# Tuning an antibody Fv against a Bacteroides GSKIP domain-containing protein

A lone tyrosine, set in a loop, is the only aromatic residue in this binding site on a GSKIP domain-containing protein from Bacteroides. The rest, spread over strands, loops and a helical face, is rich in lysine, glutamate and other polar residues, with a hydrophobic leucine and isoleucine adjacent in one strand.

Target sequence: MKEMQALNNLLTKTFLDISNEIRNIGYNVEYTNNSQKEYDSYCITRENEIYYILKMGITSPGTIKVQLEGNELILQKNTIKIVKNDTPQNIIEEIRKGFEPIISKIESMHTEAENIQ

Starting antibody Fv: VH: DVQLQESGPSLVKPSQTLSLTCSVTGDSWTFDVWSWIRKFPGNRLEYMGYVAQEDQTYYNPSLKSRISITRDTSKNQYYLDLNSVTTEDTATYYCANLDDDYWGQGTLVTVSA VL: DIVLTQSPATLSVTPGNSVSLSCRASQSVYKFLHWYQQKSHESPRLLIKYASTLVSGIPSRFSGSGSGTDFTLSINSVETEDFGMYFCQQDHRLPFTFGGGTKLEIK

Folding the sequences together gives this model.
């Protein structure tokens, strides 16, 4: 659908900005999945080691799902609901809000790993 | 809109396997995470585990040797098997998608000789 | 496992009054603490996610606060439909855990 493609373009564009927050924590973010799957996948790495896998995709015209994985466990999910016919600016803001739990999870896991060492 | 429904026996004998099915209707996806939670008499809730995409699973270590959670994506069904049950496994069992706040109505399973 | 301790176990209130329910975690769960309501013979219903975010469709008399280890659910001007069980739940670490619950009942 045209609506799903437009939403996907906004998600991808907004994620470029969000990925900088992940880099500011101390990680690299690399796109890794261009398969036929209905979602994009990113590796979140540090010193060439994969720490997390971040998956995101549009499951219906108004729904984005985000999933953070690490050590073969699902660490955090969130569902982002988009109001039909909302403005691009409001959609961008909802996407950013929807990633806040994901960023917070990465931050907390990073902090805990530093404290253990 | 998504709806979940648990089905299975309401009475199981000690040492047998408790087997439950969660049937999901509406818009669901293999990307979702499907959990089993149980509520004991006295209102104590216990997270049992999940199954997710590519059959990725997690089991609560308290249950790891007895629990199996599987799925059949063609039927949109998710299964709980709990082996070697005792009377302490008497509880109301729920399937849930916690992230989206979808819960089944719960099914009471009594383990009794 | 992360233990969530809820207090009080039972809270009696006259409708119209305000109450606060406490949840304390045995270690930091950051903001990964959620509040559920469960009425008799019903499934749990999510009220507050991530400590303080009100779920769409939940009345604004419900609010949540806290981070780390100490969390509060507040109900401003309790209504008769609010009576029931309240559980906190953490998803910071697996296994996810629930508090023992607070029963909200009419005084």
């Amino acid at each position: 659908m045209k609506e799903m493609q437009a939403l996907n373009n906004l998600l991808t564009k907004t994620f470029l900005d969000i990925s900088n927050e992940i880099r500011n924590i101390g990680y690299n973010v690399e796109y890794t999945n261009n398969s036929q799957k209905e979602y994009d996948s990113y590796c979140i790495t540090r010193e060439n080691e994969i720490y997390y896998i971040l998956k995101m995709g549009i499951t219906s015209p108004g729904t984005i799902k985000v999933q953070l994985e690490g050590n073969e466990l699902i660490l955090q999910k969130n569902t982002i609901k988009i109001v039909k016919n909302d403005t691009p600016q409001n959609i961008i803001e909802e996407i950013r809000k929807g990633f806040e739990p994901i960023i917070s999870k990465i931050e907390s896991m990073h902090t805990e790993a530093e404290n253990i060492q | 809109d998504v709806q979940l429904q648990e089905s299975g026996p309401s009475l199981v004998k000690p040492s047998q396997t408790l087997s439950l099915t969660c049937s999901v209707t509406g818009d669901s996806w293999t990307f979702d995470v499907w959990s089993w939670i149980r509520k004991f008499p006295g209102n104590r809730l216990e997270y049992m585990g999940y199954v997710a995409q590519e059959d990725q699973t997690y089991y609560n270590p308290s249950l790891k040797s007895r629990i199996s959670i599987t799925r059949d994506t063609s039927k949109n069904q998710y299964y709980l098997d709990l082996n070697s049950v005792t009377t302490e496994d008497t509880a109301t069992y729920y399937c849930a998608n916690l992230d989206d706040d979808y819960w089944g109505q719960g099914t009471l399973v009594t383990v009794s000789a | 496992d992360i233990v969530l301790t809820q207090s009080p176990a039972t809270l009696s209130v006259t409708p119209g009054n305000s109450v606060s329910l406490s949840c304390r975690a045995s270690q930091s769960v950051y903001k990964f603490l959620h509040w559920y309501q469960q009425k008799s013979h019903e499934s749990p219903r999510l009220l507050i996610k991530y400590a303080s975010t009100l779920v769409s469709g939940i009345p604004s008399r419900f609010s949540g606060s806290g981070s780390g280890t100490d969390f509060t659910l507040s109900i401003n001007s309790v209504e008769t439909e609010d009576f029931g069980m309240y559980f906190c739940q953490q998803d910071h670490r697996l296994p996810f855990t629930f508090g023992g619950g607070t029963k909200l009942e009419i005084k």

Every structure here is a computed model and every binding outcome a prediction, not a measurement. Binder residues carry HC for the heavy chain or LC for the light chain, and unprefixed residues belong to the target. Numbering runs sequentially along each chain rather than by an antibody scheme.

## Round 1: HC Y50F, HC Y58H, HC D99E and LC D91E

Do HC Y50F, HC Y58H, HC D99E and LC D91E together loosen the starting design's hold on the target? Yes, the predicted hold is greatly reduced.

At the start, HC Tyr50 lies against Ile74 and hydrogen-bonds to its backbone, while HC Tyr58 rests on Leu73. HC Asp99 touches Lys77 and Asn78 and hydrogen-bonds to Thr79, and the LC Asp91 backbone bonds to Lys105. The variant cannot be placed reliably on the target, and no single mutation can be blamed. The starting design remains the running best.

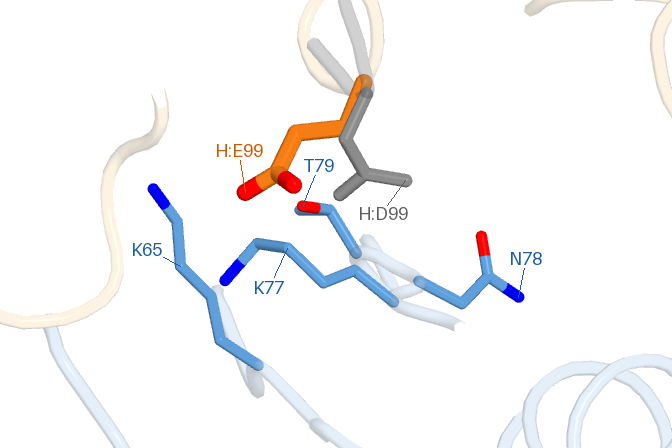
HC D99E beside Lys65, Lys77, Asn78 and Thr79, with the old side chain gray, the new one orange and target residues blue. These views use one predicted model apiece and draw its polar contacts as dashes; the text follows the consensus of the predictions, so the two can differ.

## Round 2: HC D100N

Can the HC D100N variant out-bind the running best? No, it is predicted to fall short.

HC Asp100, in CDR-H3, forms a salt bridge with Lys65 and a hydrogen bond with Thr79. Asparagine is similar in size but neutral, and it only grazes both partners. The negative charge therefore seems to matter, and the aspartate stays.

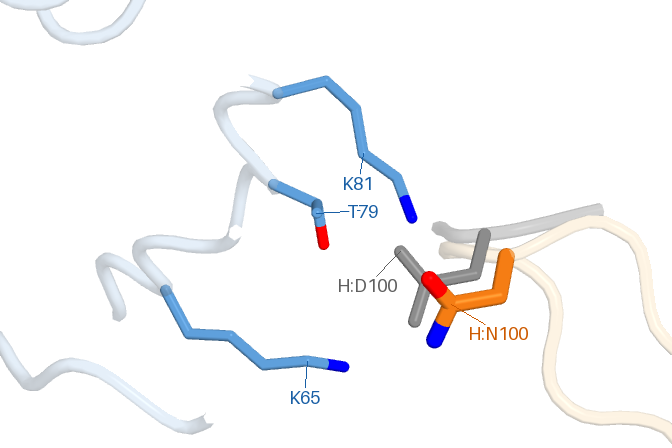
HC D100N with the target's Lys65, Thr79 and Lys81.

## Round 3: LC F32L

Would LC F32L make this binder worse or better at binding the target? Far worse, by prediction.

LC Phe32, in CDR-L1, lies against Gln76 on a strand and Ser104 and Lys105 on a helix. With leucine, no dependable binding arrangement emerges. Since leucine is also hydrophobic, the ring's breadth and flatness are probably what suit this surface.

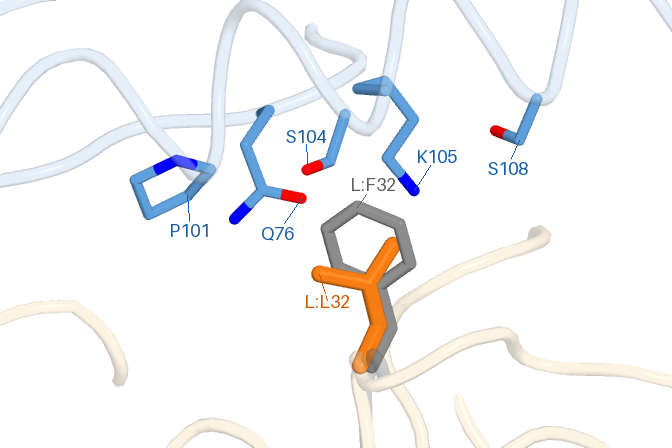
LC F32L, laid onto the earlier design's pose, with Gln76, Pro101, Ser104, Lys105 and Ser108.

## Round 4: LC D91A

Does LC D91A hurt binding? Yes, it hurts predicted binding badly.

LC Asp91, in CDR-L3, hydrogen-bonds to Lys105 through its backbone. Alanine could do the same, so that contact does not explain the loss, and the variant's placement is too uncertain to interpret. A polar side chain may help support the loop or meet the target nearby.

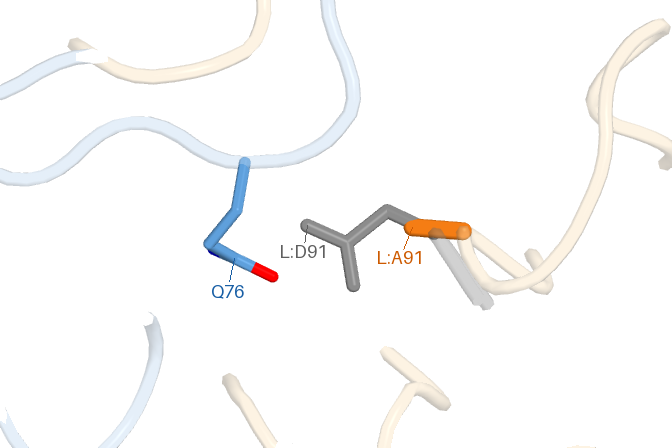
LC D91A beside the target's Gln76.

## Round 5: HC Y58R

Does HC Y58R weaken the binder's hold? Yes, the modelled hold is much weaker.

HC Tyr58, in CDR-H2, covers Leu73. Arginine replaces its ring with a flexible, charged chain, plausibly a poor partner for leucine, and the model finds no convincing way to seat the variant.

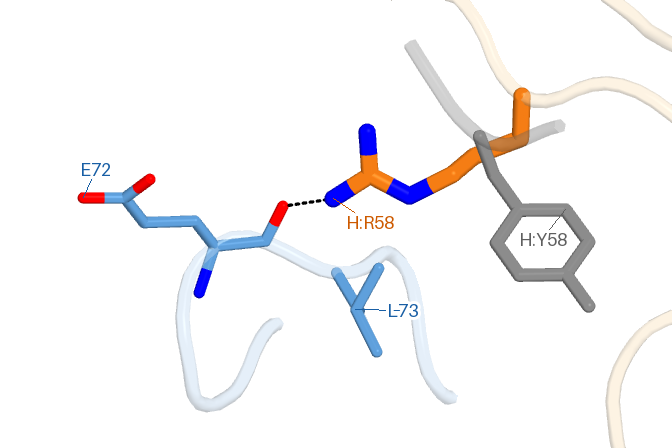
HC Y58R near the target's Glu72 and Leu73.

## Round 6: HC Y50R

Can the HC Y50R variant bind more tightly than the running best? No, its predicted binding falls far short.

Arginine keeps the hydrogen bond that HC Tyr50, in CDR-H2, makes to the Ile74 backbone, but it no longer packs against that residue. Other contacts go too: HC Val33 with Ile74, HC Tyr58 with Leu73, and HC Asp99 with Asn78. The hydrogen bond alone appears insufficient without the tyrosine ring's fit.

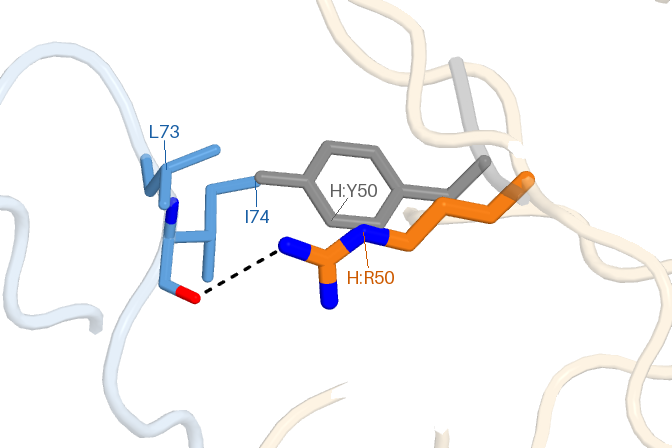
HC Y50R with the target's Leu73 and Ile74.

## Round 7: HC Y58N

Hypothetically, would HC Y58N make binding worse or better? Much worse, according to the prediction.

Small, polar asparagine offers little to replace the HC Tyr58 ring on Leu73, and the resulting complex is unreliable. Taken with the arginine result, this suggests that the position needs a broad nonpolar face.

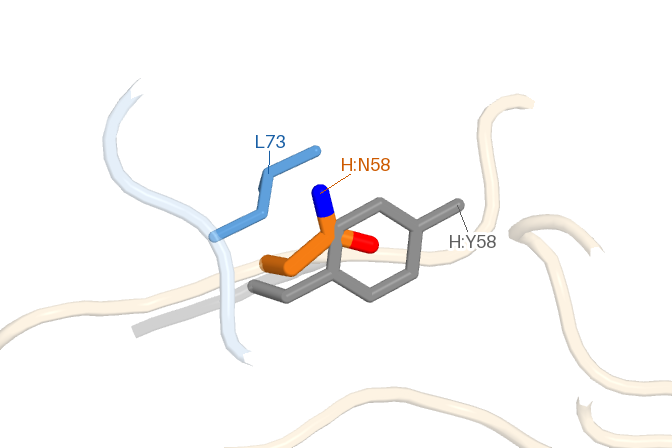
HC Y58N beside the target's Leu73.

## Round 8: HC Y50H

Does HC Y50H harm binding? Yes, computed binding suffers greatly.

Histidine keeps a ring, but is shorter and more polar than HC Tyr50. It may be unable both to cover Ile74 and to reach its backbone, though there is no trustworthy geometry to confirm this. The starting design is still the running best.

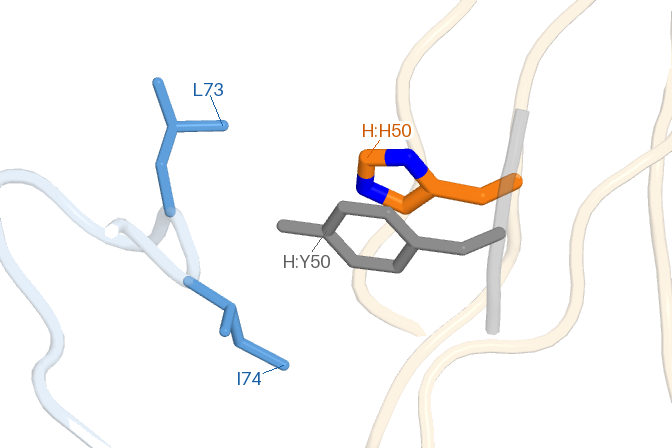
HC Y50H next to the target's Leu73 and Ile74.

## Round 9: LC F96W

Does LC F96W reduce how well the binder holds on? No, the predicted hold becomes firmer.

LC Phe96, in CDR-L3, has no consistent contact with the target, and the larger tryptophan just brushes Ile74. So faint a touch hardly explains the gain, although the extra bulk might fill space or brace neighbouring loops. LC F96W is carried forward in the new running best.

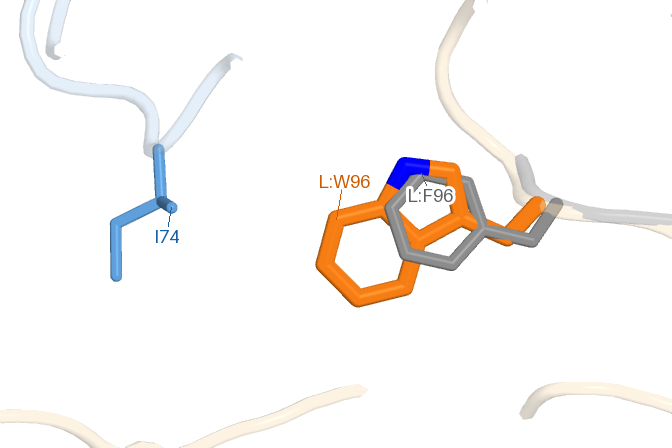
LC F96W with the target's Ile74.

## Round 10: LC D91N

Can the LC D91N variant out-bind the running best? No, the prediction is roughly a tie.

In the running best, LC Asp91 hydrogen-bonds to Gln76 as well as making its backbone bond to Lys105. Asparagine preserves both. Set beside the alanine result, this suggests that a short hydrogen-bonding side chain matters more than charge. The aspartate is retained.

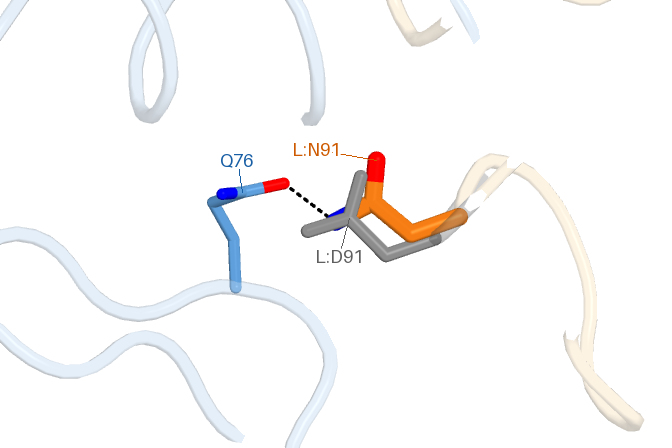
LC D91N beside the target's Gln76.

## Round 11: HC F31I

Would HC F31I leave binding worse or better? Neither, as modelled binding is about the same.

HC Phe31, in CDR-H1, spreads across Tyr39, Lys55, Met56, Gly57 and Lys65. Isoleucine keeps only Tyr39 among these, but its backbone hydrogen-bonds to Lys77, and LC Tyr50 gains contact with Asn78. The gains may offset the losses. The mutation is not kept.

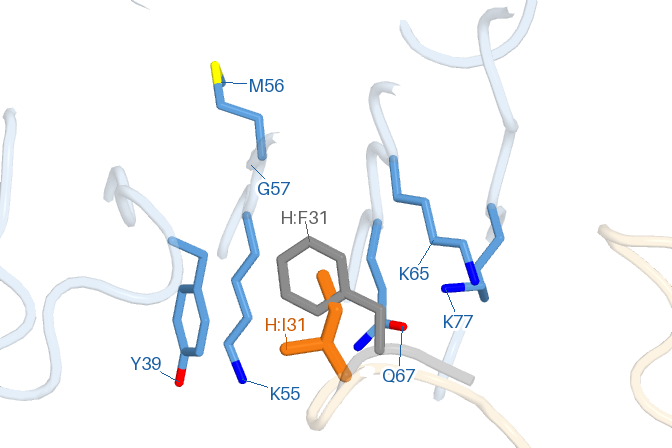
HC F31I among Tyr39, Lys55, Met56, Gly57, Lys65, Gln67 and Lys77.

## Round 12: HC F31L

Does HC F31L hurt binding? No, it is predicted to help.

Like isoleucine, leucine gives up part of the HC Phe31 footprint, stays against Tyr39 and gains the backbone bond to Lys77. It also keeps contact with Lys55. As the two are isomers, leucine's branching farther from the backbone probably fits better. HC F31L joins the running best.

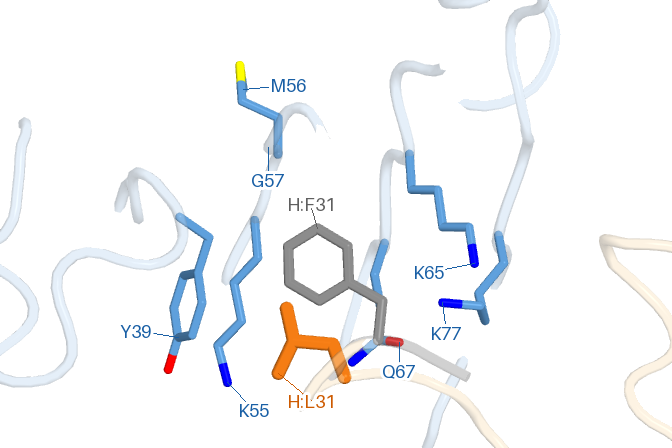
HC F31L among Tyr39, Lys55, Met56, Gly57, Lys65, Gln67 and Lys77.

## Round 13: HC D32E, HC V33Q, HC Y58W and LC F32Q

Do HC D32E, HC V33Q, HC Y58W and LC F32Q loosen the binder's grip? Yes, the expected grip is far weaker.

Beforehand, HC Asp32 forms a salt bridge with Lys65, HC Val33 touches Ile74 and Lys77, and HC Tyr58 covers Leu73. LC Phe32 spans Gln76, Pro101, Ser104 and Lys105. The variant has no credible placement. Putting polar glutamines at packing positions is a plausible cause, but the mutations' effects cannot be separated, and none is kept.

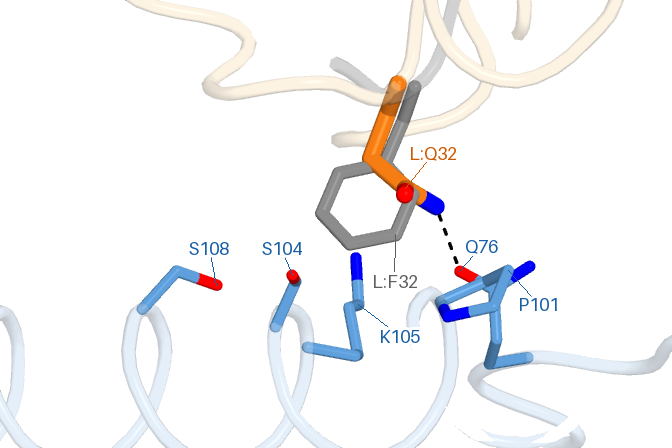
LC F32Q with the target's Gln76, Pro101, Ser104, Lys105 and Ser108.

## Round 14: HC W29F, HC A52Y, HC Y58F and LC R93Y

Can a variant with HC W29F, HC A52Y, HC Y58F and LC R93Y out-bind the running best? Yes, by prediction it can.

HC Ala52, in CDR-H2, has no lasting target contact, whereas tyrosine there hydrogen-bonds to Lys55, Gln67 and Glu69 and lies against Gln67, Glu69 and Ile74. In CDR-H1, HC Phe29 keeps the tryptophan's contacts with Thr59 and Lys65 and adds Glu38 and Gly57. HC Phe58 still covers Leu73 without a hydroxyl.

In CDR-L3, LC Tyr93 trades the arginine's salt bridge with Glu112 for hydrogen bonding and packing. LC His92 engages Lys105 more fully, while HC Gln56 loses its bond to the Glu72 backbone. The gain belongs to the set as a whole, and all four mutations are carried forward.

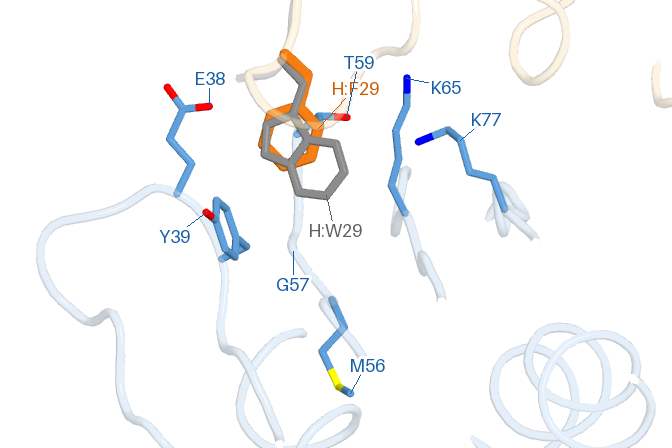
HC W29F with target residues including Glu38, Gly57, Thr59 and Lys65.

## Round 15: HC Q53D, HC D55N, HC Q56R and LC Y93R

Would HC Q53D, HC D55N, HC Q56R and LC Y93R make binding worse or better? Worse, the model predicts.

In CDR-H2, HC Asp53 loses the glutamine's faint touch on Tyr39, and HC position 55 has no stable contact either way. HC Gln56 skims Glu69 and Glu72, but arginine there lands near Lys55, where like charges may repel. LC Arg93 regains the Glu112 salt bridge in place of the tyrosine's contacts.

Elsewhere, framework residue LC Lys49 loses hydrogen bonds to Asn78 and the Thr79 backbone, and LC Tyr50 stops packing against Gln76. Any of these changes could contribute, and the running best stands.

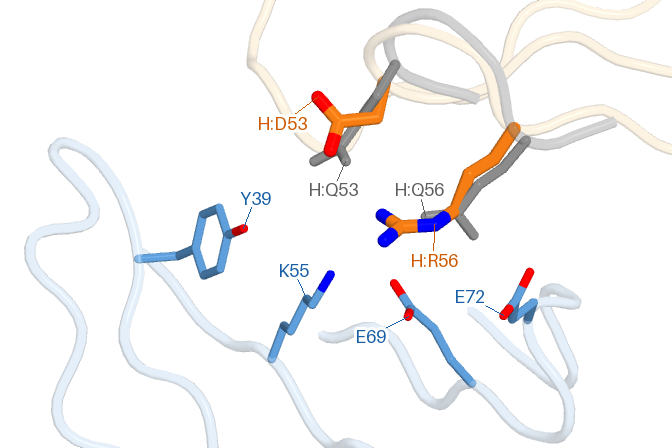
HC Q56R and HC Q53D with Tyr39, Lys55, Glu69 and Glu72.

## Round 16: HC F29L, HC Y50N, HC D99Y and LC L94P

Do HC F29L, HC Y50N, HC D99Y and LC L94P hurt binding? Yes, predicted binding declines.

HC Leu29 loses the phenylalanine's packing, and HC Asn50 lets go of Ile74. HC Tyr99 lies against Gln76 and Lys77 but lacks the aspartate's bond to Thr79, while LC Pro94 touches Leu73 as leucine does.

The binder also shifts. HC Asp27 gains a salt bridge with Lys65, HC Leu31 exchanges Lys55 and Lys77 for Thr59 and Lys65, and HC Tyr52 loses its bond to Lys55. The new contacts apparently fail to repay the old, and the set is dropped.

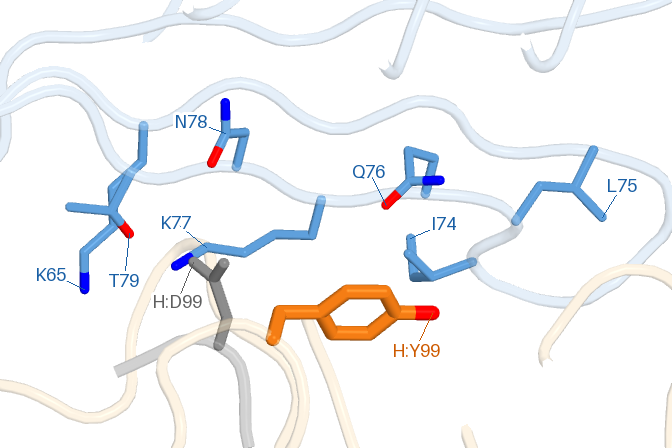
HC D99Y with Lys65 and the target stretch from Ile74 to Thr79.

## Round 17: HC Y52F

Does HC Y52F reduce the binder's hold? Yes, the computed hold is reduced.

Only a hydroxyl is removed. The ring still meets Ile74, but the hydrogen bonds to Lys55, Gln67 and Glu69 vanish, along with packing against the latter two. LC Lys49 also loses its bond to the Thr79 backbone. This isolated change suggests that the hydroxyl ties HC Tyr52 into the polar cluster, and the tyrosine stays.

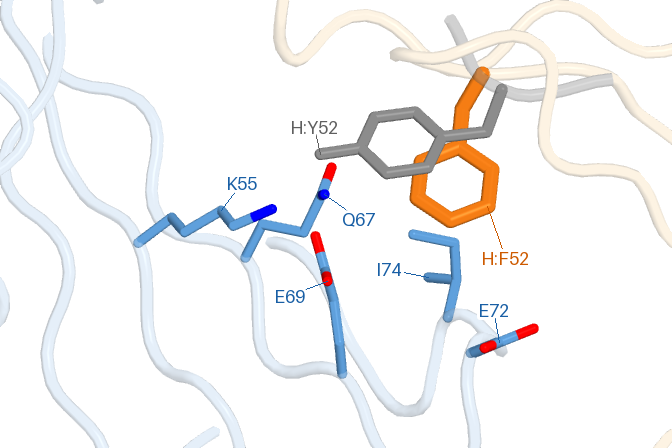
HC Y52F with the target's Lys55, Gln67, Glu69, Glu72 and Ile74.

## The combination: HC W29F, F31L, A52Y and Y58F with LC R93Y and F96W

The overall best comes from round 14 and is predicted to bind far better than the start, with a confidently modelled interface.

Final sequence: VH: DVQLQESGPSLVKPSQTLSLTCSVTGDSFTLDVWSWIRKFPGNRLEYMGYVYQEDQTFYNPSLKSRISITRDTSKNQYYLDLNSVTTEDTATYYCANLDDDYWGQGTLVTVSA VL: DIVLTQSPATLSVTPGNSVSLSCRASQSVYKFLHWYQQKSHESPRLLIKYASTLVSGIPSRFSGSGSGTDFTLSINSVETEDFGMYFCQQDHYLPWTFGGGTKLEIK

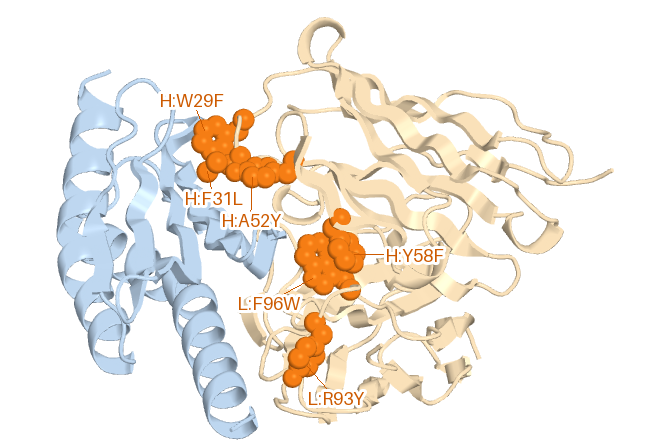
The whole final complex, with the target pale blue, the binder pale orange and side chains that differ from the start as orange spheres.

What does this target want from a binder? Around Leu73 and Ile74, the predictions favor tyrosine at HC 50 and phenylalanine or tyrosine at HC 58, accompanied by HC Val33, LC Leu94 and tryptophan at LC 96. Near Tyr39 they favor leucine at HC 31, and against the helix, phenylalanine at LC 32.

For the polar surface, they favor a tyrosine hydroxyl at HC 52 facing Lys55, Gln67 and Glu69, a negative charge at HC 100 facing Lys65, and aspartate or asparagine at LC 91 facing Gln76. HC Asp32, HC Asp99, LC Tyr30, LC Lys49, LC Tyr50 and LC His92 add polar contacts that are untested individually, and HC Phe29 and LC Tyr93 are supported only as part of a group.

The predictions argue against replacing the packing rings at HC 50, HC 58 and LC 32 with smaller or charged side chains, stripping the charge or polar groups from HC 52, HC 100 and LC 91, and, more tentatively, placing a positive charge beside Lys55.